# Reading an antibody interface with ribosomal protein eL27y

The target is the large ribosomal subunit protein eL27y of Arabidopsis thaliana, and the binder is an antibody Fv.

Target sequence: MVKFLKQNKAVILLQGRYAGKKAVIIKSFDDGTSDRRYGHCLVAGLKKYPSKVIRKDSAKKTAKKSRVKCFIKLVNYQHLMPTRYTLDVDLKEVATLDALKSKDKKVTALKEAKAKLEERFKTGKNRWFFTKLRF

Starting design: VH: EVQLVQSGAEVKKPGSSVKVSCKASGGSFSRSIFSWVRQAPGQGLEWMGVIYTFVGATNYAQKFQGRVTITADESTSTAYMELSSLRSEDTAVYYCARSDASPKYVYSWGQGTLVTVSS VL: NFMLTQPHSVSESPGKTVTISCTRSSGSIPKGPVQWYQQRPGSAPTTVIYENSKRPSGVPDRFSGSIDSSSNSASLTISGLKTEDEADYYCQSYDISVKEWVFGGGTKLTVL

The two are predicted to dock like this:
Amino acid sequence: MVKFLKQNKAVILLQGRYAGKKAVIIKSFDDGTSDRRYGHCLVAGLKKYPSKVIRKDSAKKTAKKSRVKCFIKLVNYQHLMPTRYTLDVDLKEVATLDALKSKDKKVTALKEAKAKLEERFKTGKNRWFFTKLRF
Amino acid sequence: EVQLVQSGAEVKKPGSSVKVSCKASGGSFSRSIFSWVRQAPGQGLEWMGVIYTFVGATNYAQKFQGRVTITADESTSTAYMELSSLRSEDTAVYYCARSDASPKYVYSWGQGTLVTVSS
Amino acid sequence: NFMLTQPHSVSESPGKTVTISCTRSSGSIPKGPVQWYQQRPGSAPTTVIYENSKRPSGVPDRFSGSIDSSSNSASLTISGLKTEDEADYYCQSYDISVKEWVFGGGTKLTVL
């Protein structure tokens, strides 16, 4: 197993529609799978990032600013930039290979992943992950 | 199509530095990945490093760590590779290569820049 | 760290088929998708295969790529050889363990 591509490692995507977006590794497939015969990862990431929340915001305003949109996809190793950061949100039971095979399961998985990521953001932890990269 | 035009050949003394430019036309510079590869006379290709413009990050081969700097200037659509503390074994043709981070993979190489290091 | 080993040279007659091998010294060949580059004398390399078997636009379908896990190798196959195919060919893969790109030593193809 490649050490810096382990579960919970935060990565930046280097290819595709979500290039430049932050994601977290859910599972790694060092020797590939039957469908993808090369090293790749299942990742969950942010399509849209939350807004900055300030102390004087109401609970309602905080909830609105804390919303994210996420994605779940398979990404080849060469298209991932590992970072020094981790994100220990438990997405393993939510973001699965099986969830990607059905439109209904994918929609459900995205909704659950969104909820978990929003709850983590509201704690104020992992600020780097929830901040959009500036180029 | 994407075209990469590199700066001209250079003759350098040992201990000096060289900075090779690679100007891109076509495609999206802001989503570009620029790699630098060199080839000593009669030898194979050797990867030196990469810049991911849309992340603002670089990665260098360990062999060149500390001597190589790769940069990009979006305003001029130009990538640069600077190699310092030159030695005779750094005599090579230096290539830039570009790929696109878009869903459709695009791949191109510059024409090469001969750098000769001699006393 | 792994190496990619290629035969130093291969030759074949026009119209025939040649296969150039690329063997990975450690770890599994599937861990990094393989690219192939063609370099004619005095010219910059061009990409002929990426992600094991895909061809960039403009590369003829007589160029094909594959991997074989049992021999831990990738192969570039060129059918219907033309004299213009005479070139050096390099395989390449990504070494995720050190985050570096690795080239094979190159193969000189002679078309007689």

The heavy chain starts with its CDR-H2 loop against a largely nonpolar patch formed by target Leu14, Ala19, Gly20, Met81 and Phe135, while CDR-H1 and CDR-H3 hydrogen-bond to the backbone of target Gly16. On the light chain, CDR-L1 meets target Asp30, Asp31, Tyr38 and Gly39, and CDR-L3 covers target Val2, Phe4, Leu5, Tyr77 and Gln78. Residues are numbered sequentially along each chain, not by an antibody scheme.

Every structure and outcome here is a computed prediction that no measurement has verified. Each trial makes a mutation in the working design, the best variant so far, and is judged against it.

## The light chain's CDR-L1 and CDR-L3

Trial 1 puts glycine in place of light Pro30, whose backbone hydrogen-bonds to that of target Gly39. This mutation tends to leave predicted binding alone and is not kept. Glycine retains the bond and adds one to the backbone of target Tyr38, suggesting that the main chain matters more here than the proline ring.

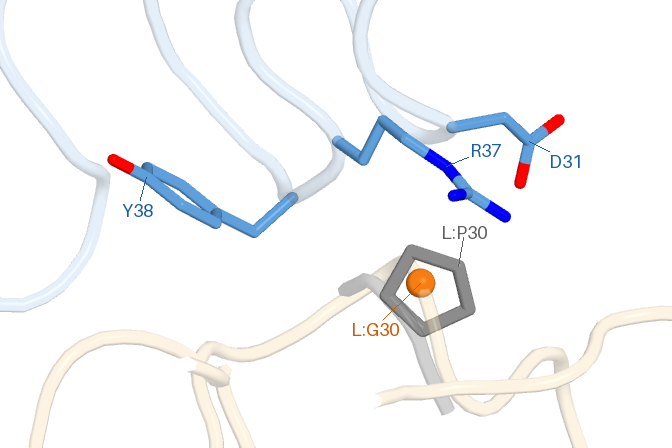
Glycine (orange) in place of light Pro30 (gray), with target Asp31, Arg37 and Tyr38 (blue). The close-ups each come from a single predicted structure, whose polar contacts are dashed; the text follows the consensus of the predictions, so the two can differ.

Trial 2 puts tryptophan in place of light Ile96, which nestles among target Val2, Phe4, Leu5 and Tyr77. Should this mutation be made, recognition of the target is expected to deteriorate sharply, so isoleucine stays. The model cannot place the variant reliably, leaving no contacts to interpret. Plausibly, the broad indole is too large for a hydrophobic niche that suits a compact, branched side chain.

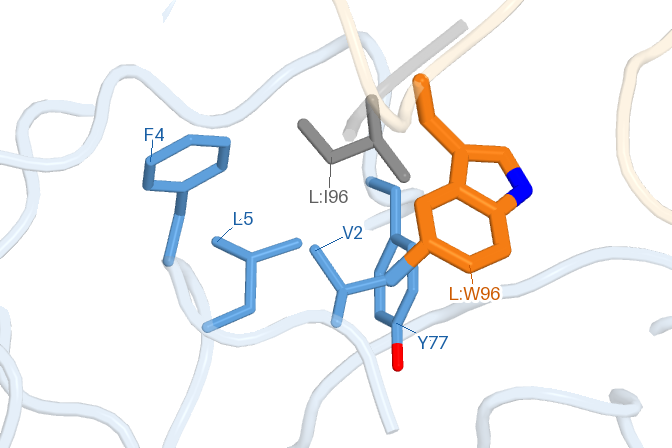
Tryptophan in place of light Ile96, with target Val2, Phe4, Leu5 and Tyr77.

Trial 3 tests asparagine in place of light Tyr94, which lies against target Gln78. With this mutation, the modelled complex seems far more loosely bound, and tyrosine remains. No dependable binding arrangement emerges. The short, polar asparagine may fail to fill the space beside target Gln78 or to support the shape of CDR-L3.

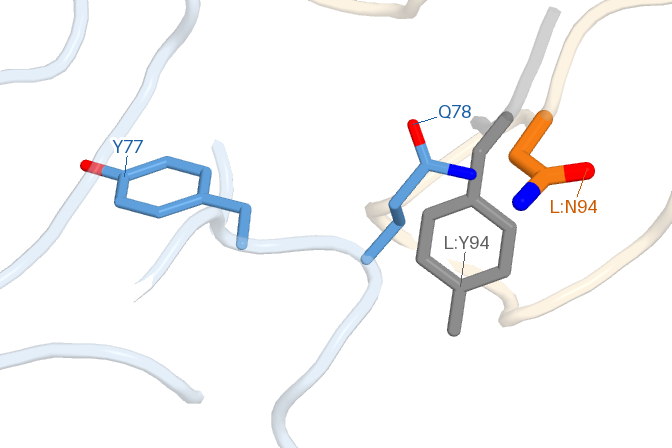
Asparagine in place of light Tyr94, with target Tyr77 and Gln78.

Trial 4 sets leucine in place of light Lys31, which rests against target Asp30. As a result, predicted affinity is neither gained nor lost, and lysine is retained. Leucine touches the same aspartate, so the positive charge appears to contribute little in this design, despite its acidic neighbour.

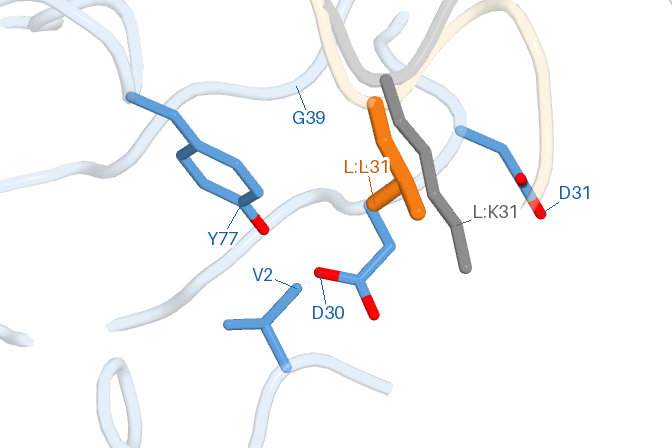
Leucine in place of light Lys31, with target Asp30, Asp31 and Gly39 among the residues drawn.

## Around target Gln15, Gly16 and Gln78

Trial 5 introduces leucine in place of heavy Ser102, a CDR-H3 residue that only grazes target Gln15 and Gly16. There is reason to expect binding that is neither stronger nor weaker, so the working design stands. Leucine also brushes target Arg17, but probably buries too little surface for its hydrophobicity to help.

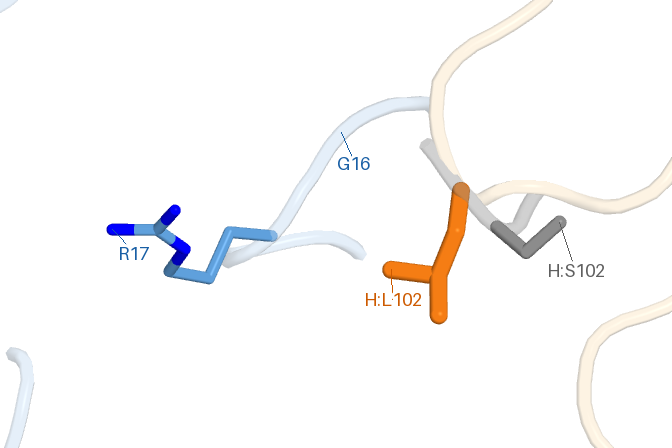
Leucine in place of heavy Ser102, with target Gly16 and Arg17.

Trial 6 puts histidine in place of light Trp101, another CDR-L3 residue leaning on target Gln78. Compared with the working design, this is predicted to preserve affinity, and it is not adopted. The smaller ring hardly reaches the glutamine, while a backbone bond to target Gly16 passes from heavy Ala101 to heavy Ser102. The full indole appears dispensable.

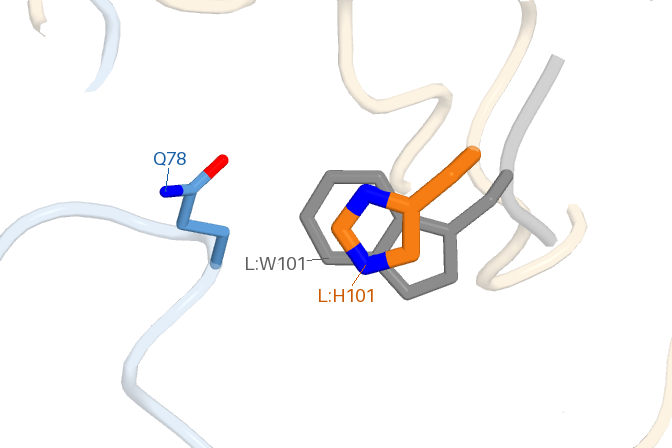
Histidine in place of light Trp101, with target Gln78.

For trial 7, consider glutamate in place of heavy Asp100, a CDR-H3 residue with no lasting target contact. It tends to leave computed binding unchanged, and aspartate stays. The new residue's backbone hydrogen-bonds to target Gln15, but the charge is the same and the longer side chain seems to find no partner.

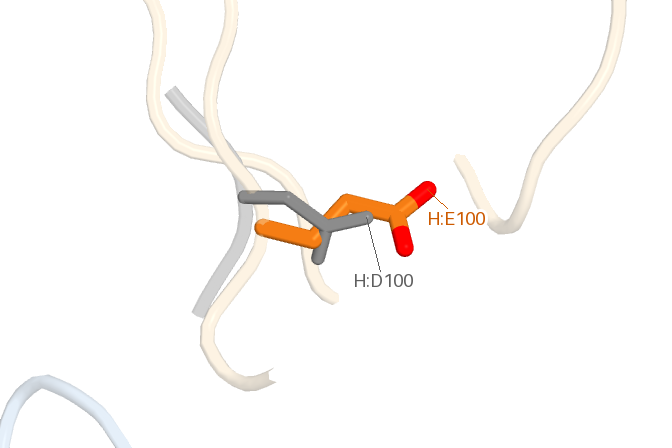
Glutamate in place of heavy Asp100, with no target residue near enough to draw.

Trial 8 tests glutamate in place of heavy Phe54, whose ring extends from CDR-H2 onto target Leu14, Ala19, Gly20 and Phe135. Should this mutation be made, recognition is predicted to continue essentially unaltered, so it is not carried forward. Glutamate keeps only the contact with target Ala19, and the antibody shifts, letting heavy Ile33 meet target Gln15 and heavy Tyr52 bond to the backbone of target Gln78. This repositioning may offset the lost nonpolar packing.

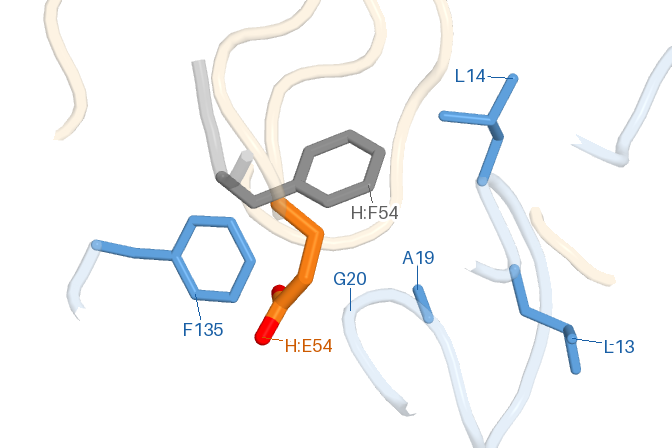
Glutamate in place of heavy Phe54, with target Leu13, Leu14, Ala19, Gly20 and Phe135.

Trial 9 puts glutamine in place of light Tyr94, revisiting the ring beside target Gln78. With glutamine, the modelled complex seems just as tightly bound, and the working design is unchanged. That contact becomes faint, while light Ile96 now reaches target Gln78. An aromatic ring thus appears unnecessary. Given the large predicted loss with asparagine, which is one methylene shorter, length or an effect on loop shape may be what counts.

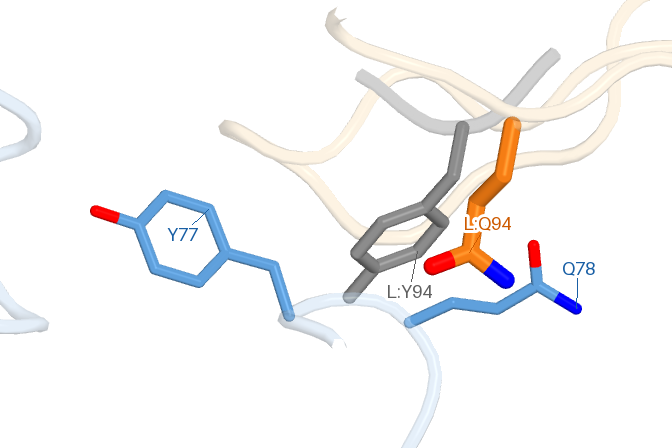
Glutamine in place of light Tyr94, with target Tyr77 and Gln78.

Trial 10 sets serine in place of heavy Pro103, a CDR-H3 residue in glancing contact with target Gln15. As a result, a great deal of predicted affinity is gained, and this variant becomes the working design. Serine's contact is equally slight, and the backbone bond to target Gly39 merely moves from light Pro30 to light Lys31. The contacts do not explain the gain. Removing proline frees the backbone and restores an amide hydrogen, which may let the loop settle more favorably.

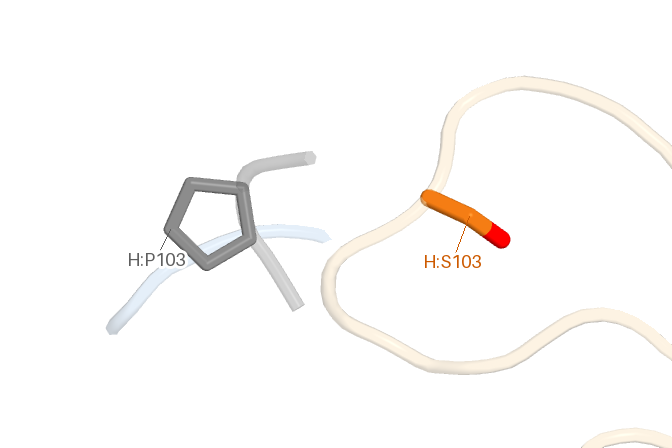
Serine in place of heavy Pro103, with the previous binder overlaid on the new pose and no target residue near enough to draw.

## The nonpolar surface around target Met81 and Pro82

Trial 11 introduces tyrosine in place of light Lys99, which now lies against target Phe4 and Pro82. There is reason to expect that this makes binding neither stronger nor weaker, and lysine stays. Tyrosine touches the same pair, so its ring and lysine's hydrocarbon stem probably serve equally well.

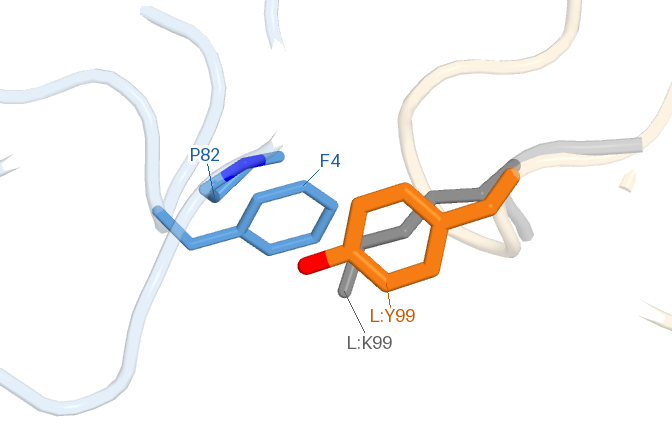
Tyrosine in place of light Lys99, with target Phe4 and Pro82.

Trial 12 puts methionine in place of heavy Val55, a CDR-H2 residue currently touching target Ile12. Compared with the working design, it is predicted to reduce affinity and is set aside. Methionine keeps that contact and spreads onto target Leu14, Gly20, Met81 and Phe135, so the contacts alone do not account for the loss. Fitting and immobilizing a long, flexible side chain may cost more than the packing returns.

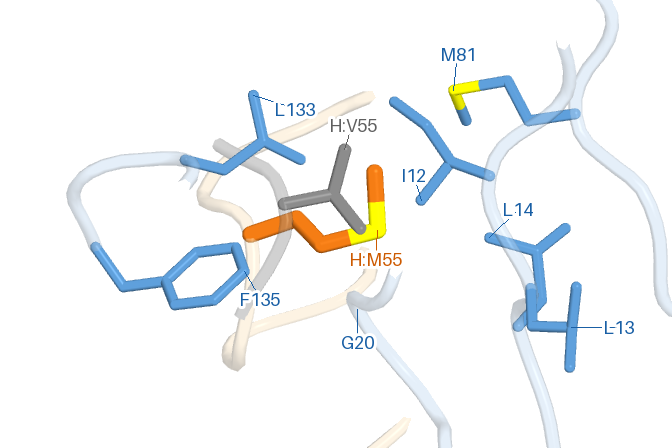
Methionine in place of heavy Val55, with target residues including Ile12, Leu14, Gly20, Met81 and Phe135.

For trial 13, consider valine in place of heavy Thr53, which skims target Phe135. It tends to leave predicted binding as it is, and threonine remains. Valine has nearly the same shape and makes the same marginal contact, suggesting that the hydroxyl matters little.

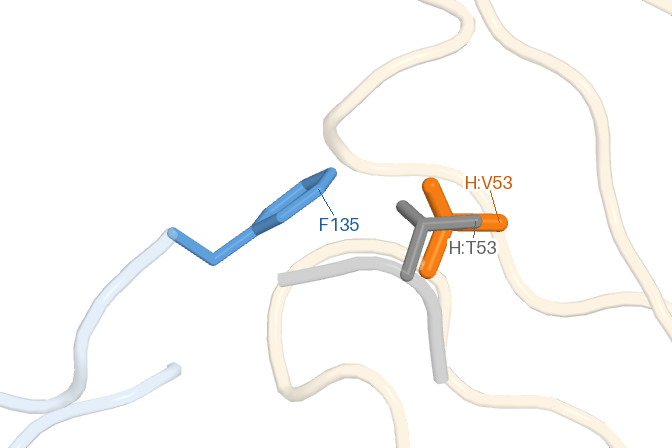
Valine in place of heavy Thr53, with target Phe135.

Trial 14 tests isoleucine in place of heavy Ala57, whose methyl group meets target Met81. Should this mutation be made, recognition is expected to improve, and it joins heavy Ser103 in the working design. Isoleucine holds the contact with target Met81 as heavy Tyr52 gives it up, and heavy Val55 moves from target Ile12 to Gly20 and Leu133. The larger, branched side chain probably seats CDR-H2 more snugly on this hydrophobic surface.

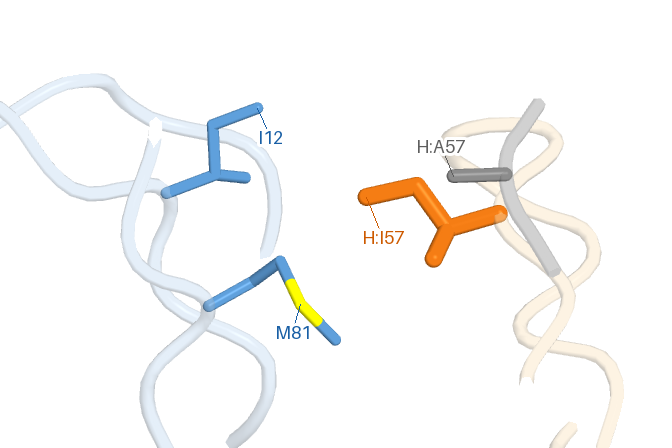
Isoleucine in place of heavy Ala57, with target Ile12 and Met81.

Trial 15 puts arginine in place of light Lys99, whose partners are now target Met81 and Pro82. With arginine, the computed complex seems no more or less tightly bound, so lysine is kept. Arginine lies against target Phe4 and Pro82, as tyrosine does. These nonpolar residues offer no salt bridge, which may explain the position's indifference to positive charge.

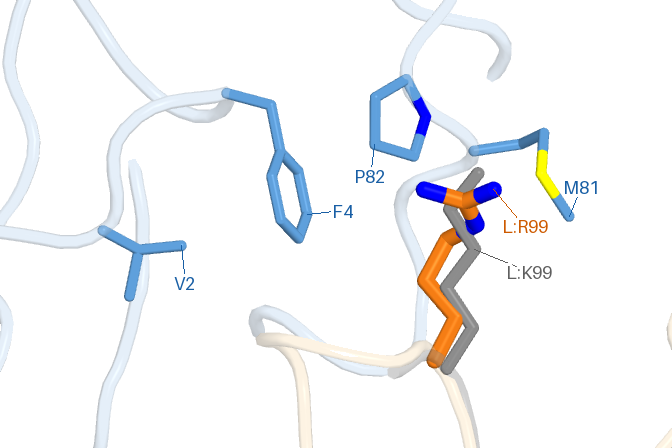
Arginine in place of light Lys99, with target Val2, Phe4, Met81 and Pro82.

## Polar contacts at target Asn76, Arg37 and Gln15

Trial 16 sets serine in place of light Glu51, a CDR-L2 residue that hydrogen-bonds to target Asn76 in the working design. As a result, predicted affinity is lost, and glutamate stays. Serine makes no persistent target contact, and neighbouring light Asn52 loses its bond to the backbone of target Arg37. Serine is probably too short to span the gap.

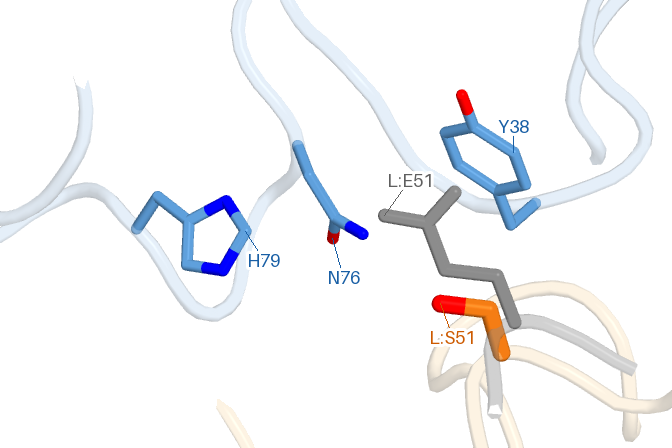
Serine in place of light Glu51, with target Tyr38, Asn76 and His79.

Trial 17 introduces tyrosine in place of light Pro33, which sits in CDR-L1 against target Tyr38 and Gln78. There is reason to expect weaker binding, so proline is retained. Tyrosine keeps both partners and hydrogen-bonds to target Asn76, but light Ser28 loses its bond to target Asp31 and light Ile96 parts from target Tyr77. The bulky ring may make its own contacts at the expense of the surrounding fit.

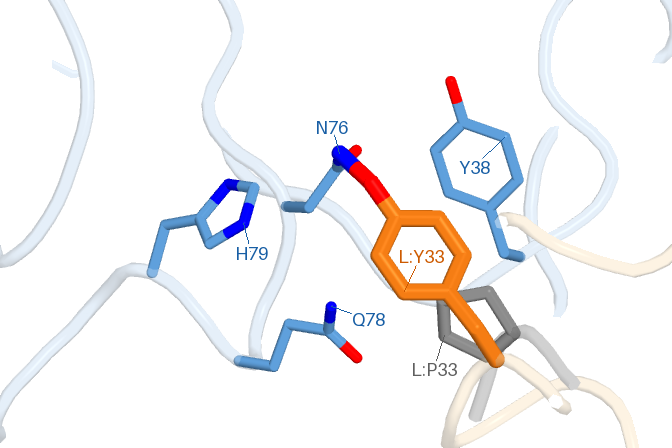
Tyrosine in place of light Pro33, with target Tyr38, Asn76, Gln78 and His79.

Trial 18 puts aspartate in place of light Asn52, the CDR-L2 residue bonded to the backbone of target Arg37. Compared with the working design, it is predicted to enhance affinity slightly and is carried forward. Aspartate forms a salt bridge with that arginine, and both touches and hydrogen-bonds to target Tyr38. Nearby, light Lys31 gains a salt bridge to target Asp31, while light Ser28 and Pro30 lose hydrogen bonds. Better charge pairing likely helps, with those losses perhaps limiting the benefit.

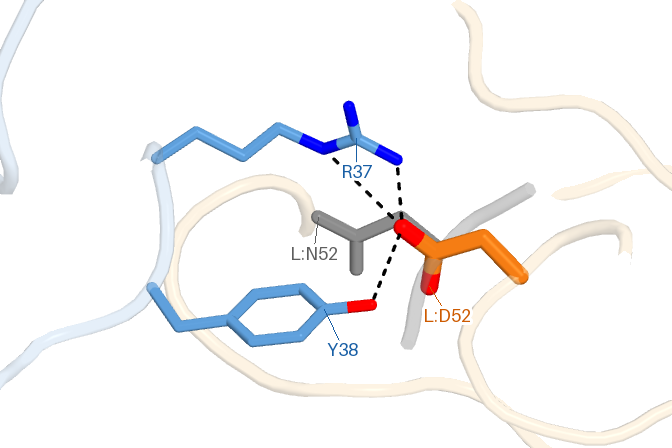
Aspartate in place of light Asn52, with target Arg37 and Tyr38.

For trial 19, consider phenylalanine in place of heavy Ser103, whose backbone now hydrogen-bonds to target Gln15. It tends to leave modelled binding alone, and serine stays. Phenylalanine makes the same bond. That such different side chains fare alike suggests that the earlier gain here comes from removing proline.

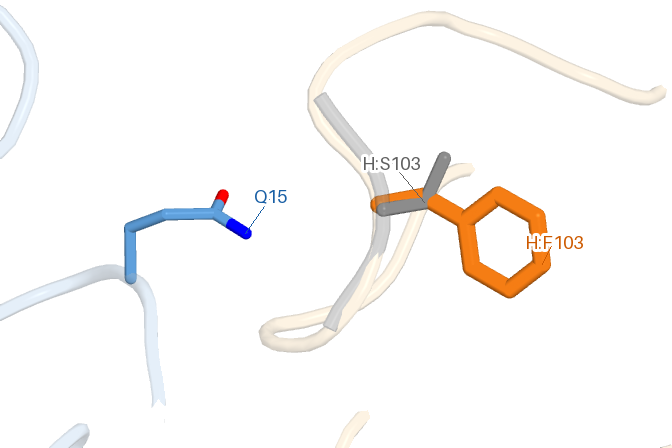
Phenylalanine in place of heavy Ser103, with target Gln15.

## The interface as a whole

The best design of the series has serine in place of heavy Pro103, isoleucine in place of heavy Ala57 and aspartate in place of light Asn52. Its interface is modelled with confidence, and it is predicted to bind far better than the starting design.

Final design: VH: EVQLVQSGAEVKKPGSSVKVSCKASGGSFSRSIFSWVRQAPGQGLEWMGVIYTFVGITNYAQKFQGRVTITADESTSTAYMELSSLRSEDTAVYYCARSDASSKYVYSWGQGTLVTVSS VL: NFMLTQPHSVSESPGKTVTISCTRSSGSIPKGPVQWYQQRPGSAPTTVIYEDSKRPSGVPDRFSGSIDSSSNSASLTISGLKTEDEADYYCQSYDISVKEWVFGGGTKLTVL

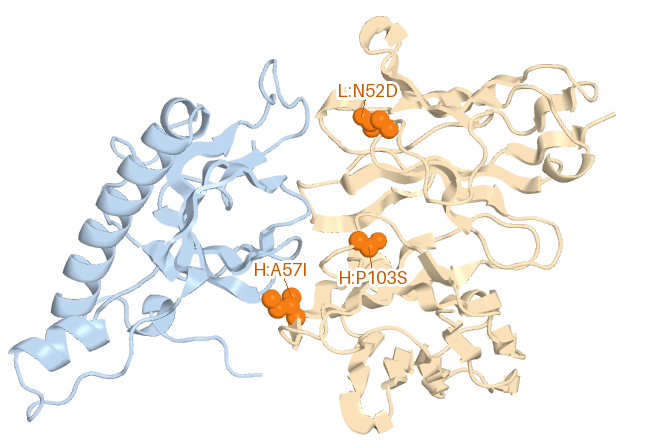
The whole final complex, with the target pale blue, the binder pale orange and the side chains that differ from the start as orange spheres.

On the target's nonpolar patches, the predictions favor branched hydrophobic residues of fitting size: light Ile96 against target Val2, Phe4, Leu5 and Tyr77, heavy Ile57 against target Ile12 and Met81, and the smaller heavy Val55 against target Gly20 and Leu133. Along target Gln15 and Gly16, they favor a CDR-H3 backbone free to hydrogen-bond, with serine or phenylalanine serving at heavy 103. In CDR-L2, they favor a glutamate at light 51 with the reach to approach target Asn76 and, more mildly, an aspartate at light 52 facing target Arg37.

Light 30, 31, 99 and 101 and heavy 53, 54, 100 and 102 accept the replacements tried with little predicted effect, and light 94 takes either tyrosine or glutamine. The predictions advise against proline at heavy 103, shortening to asparagine at light 94 or serine at light 51, and added bulk at light 96, light 33 or heavy 55, even where the larger side chain touches more of the target.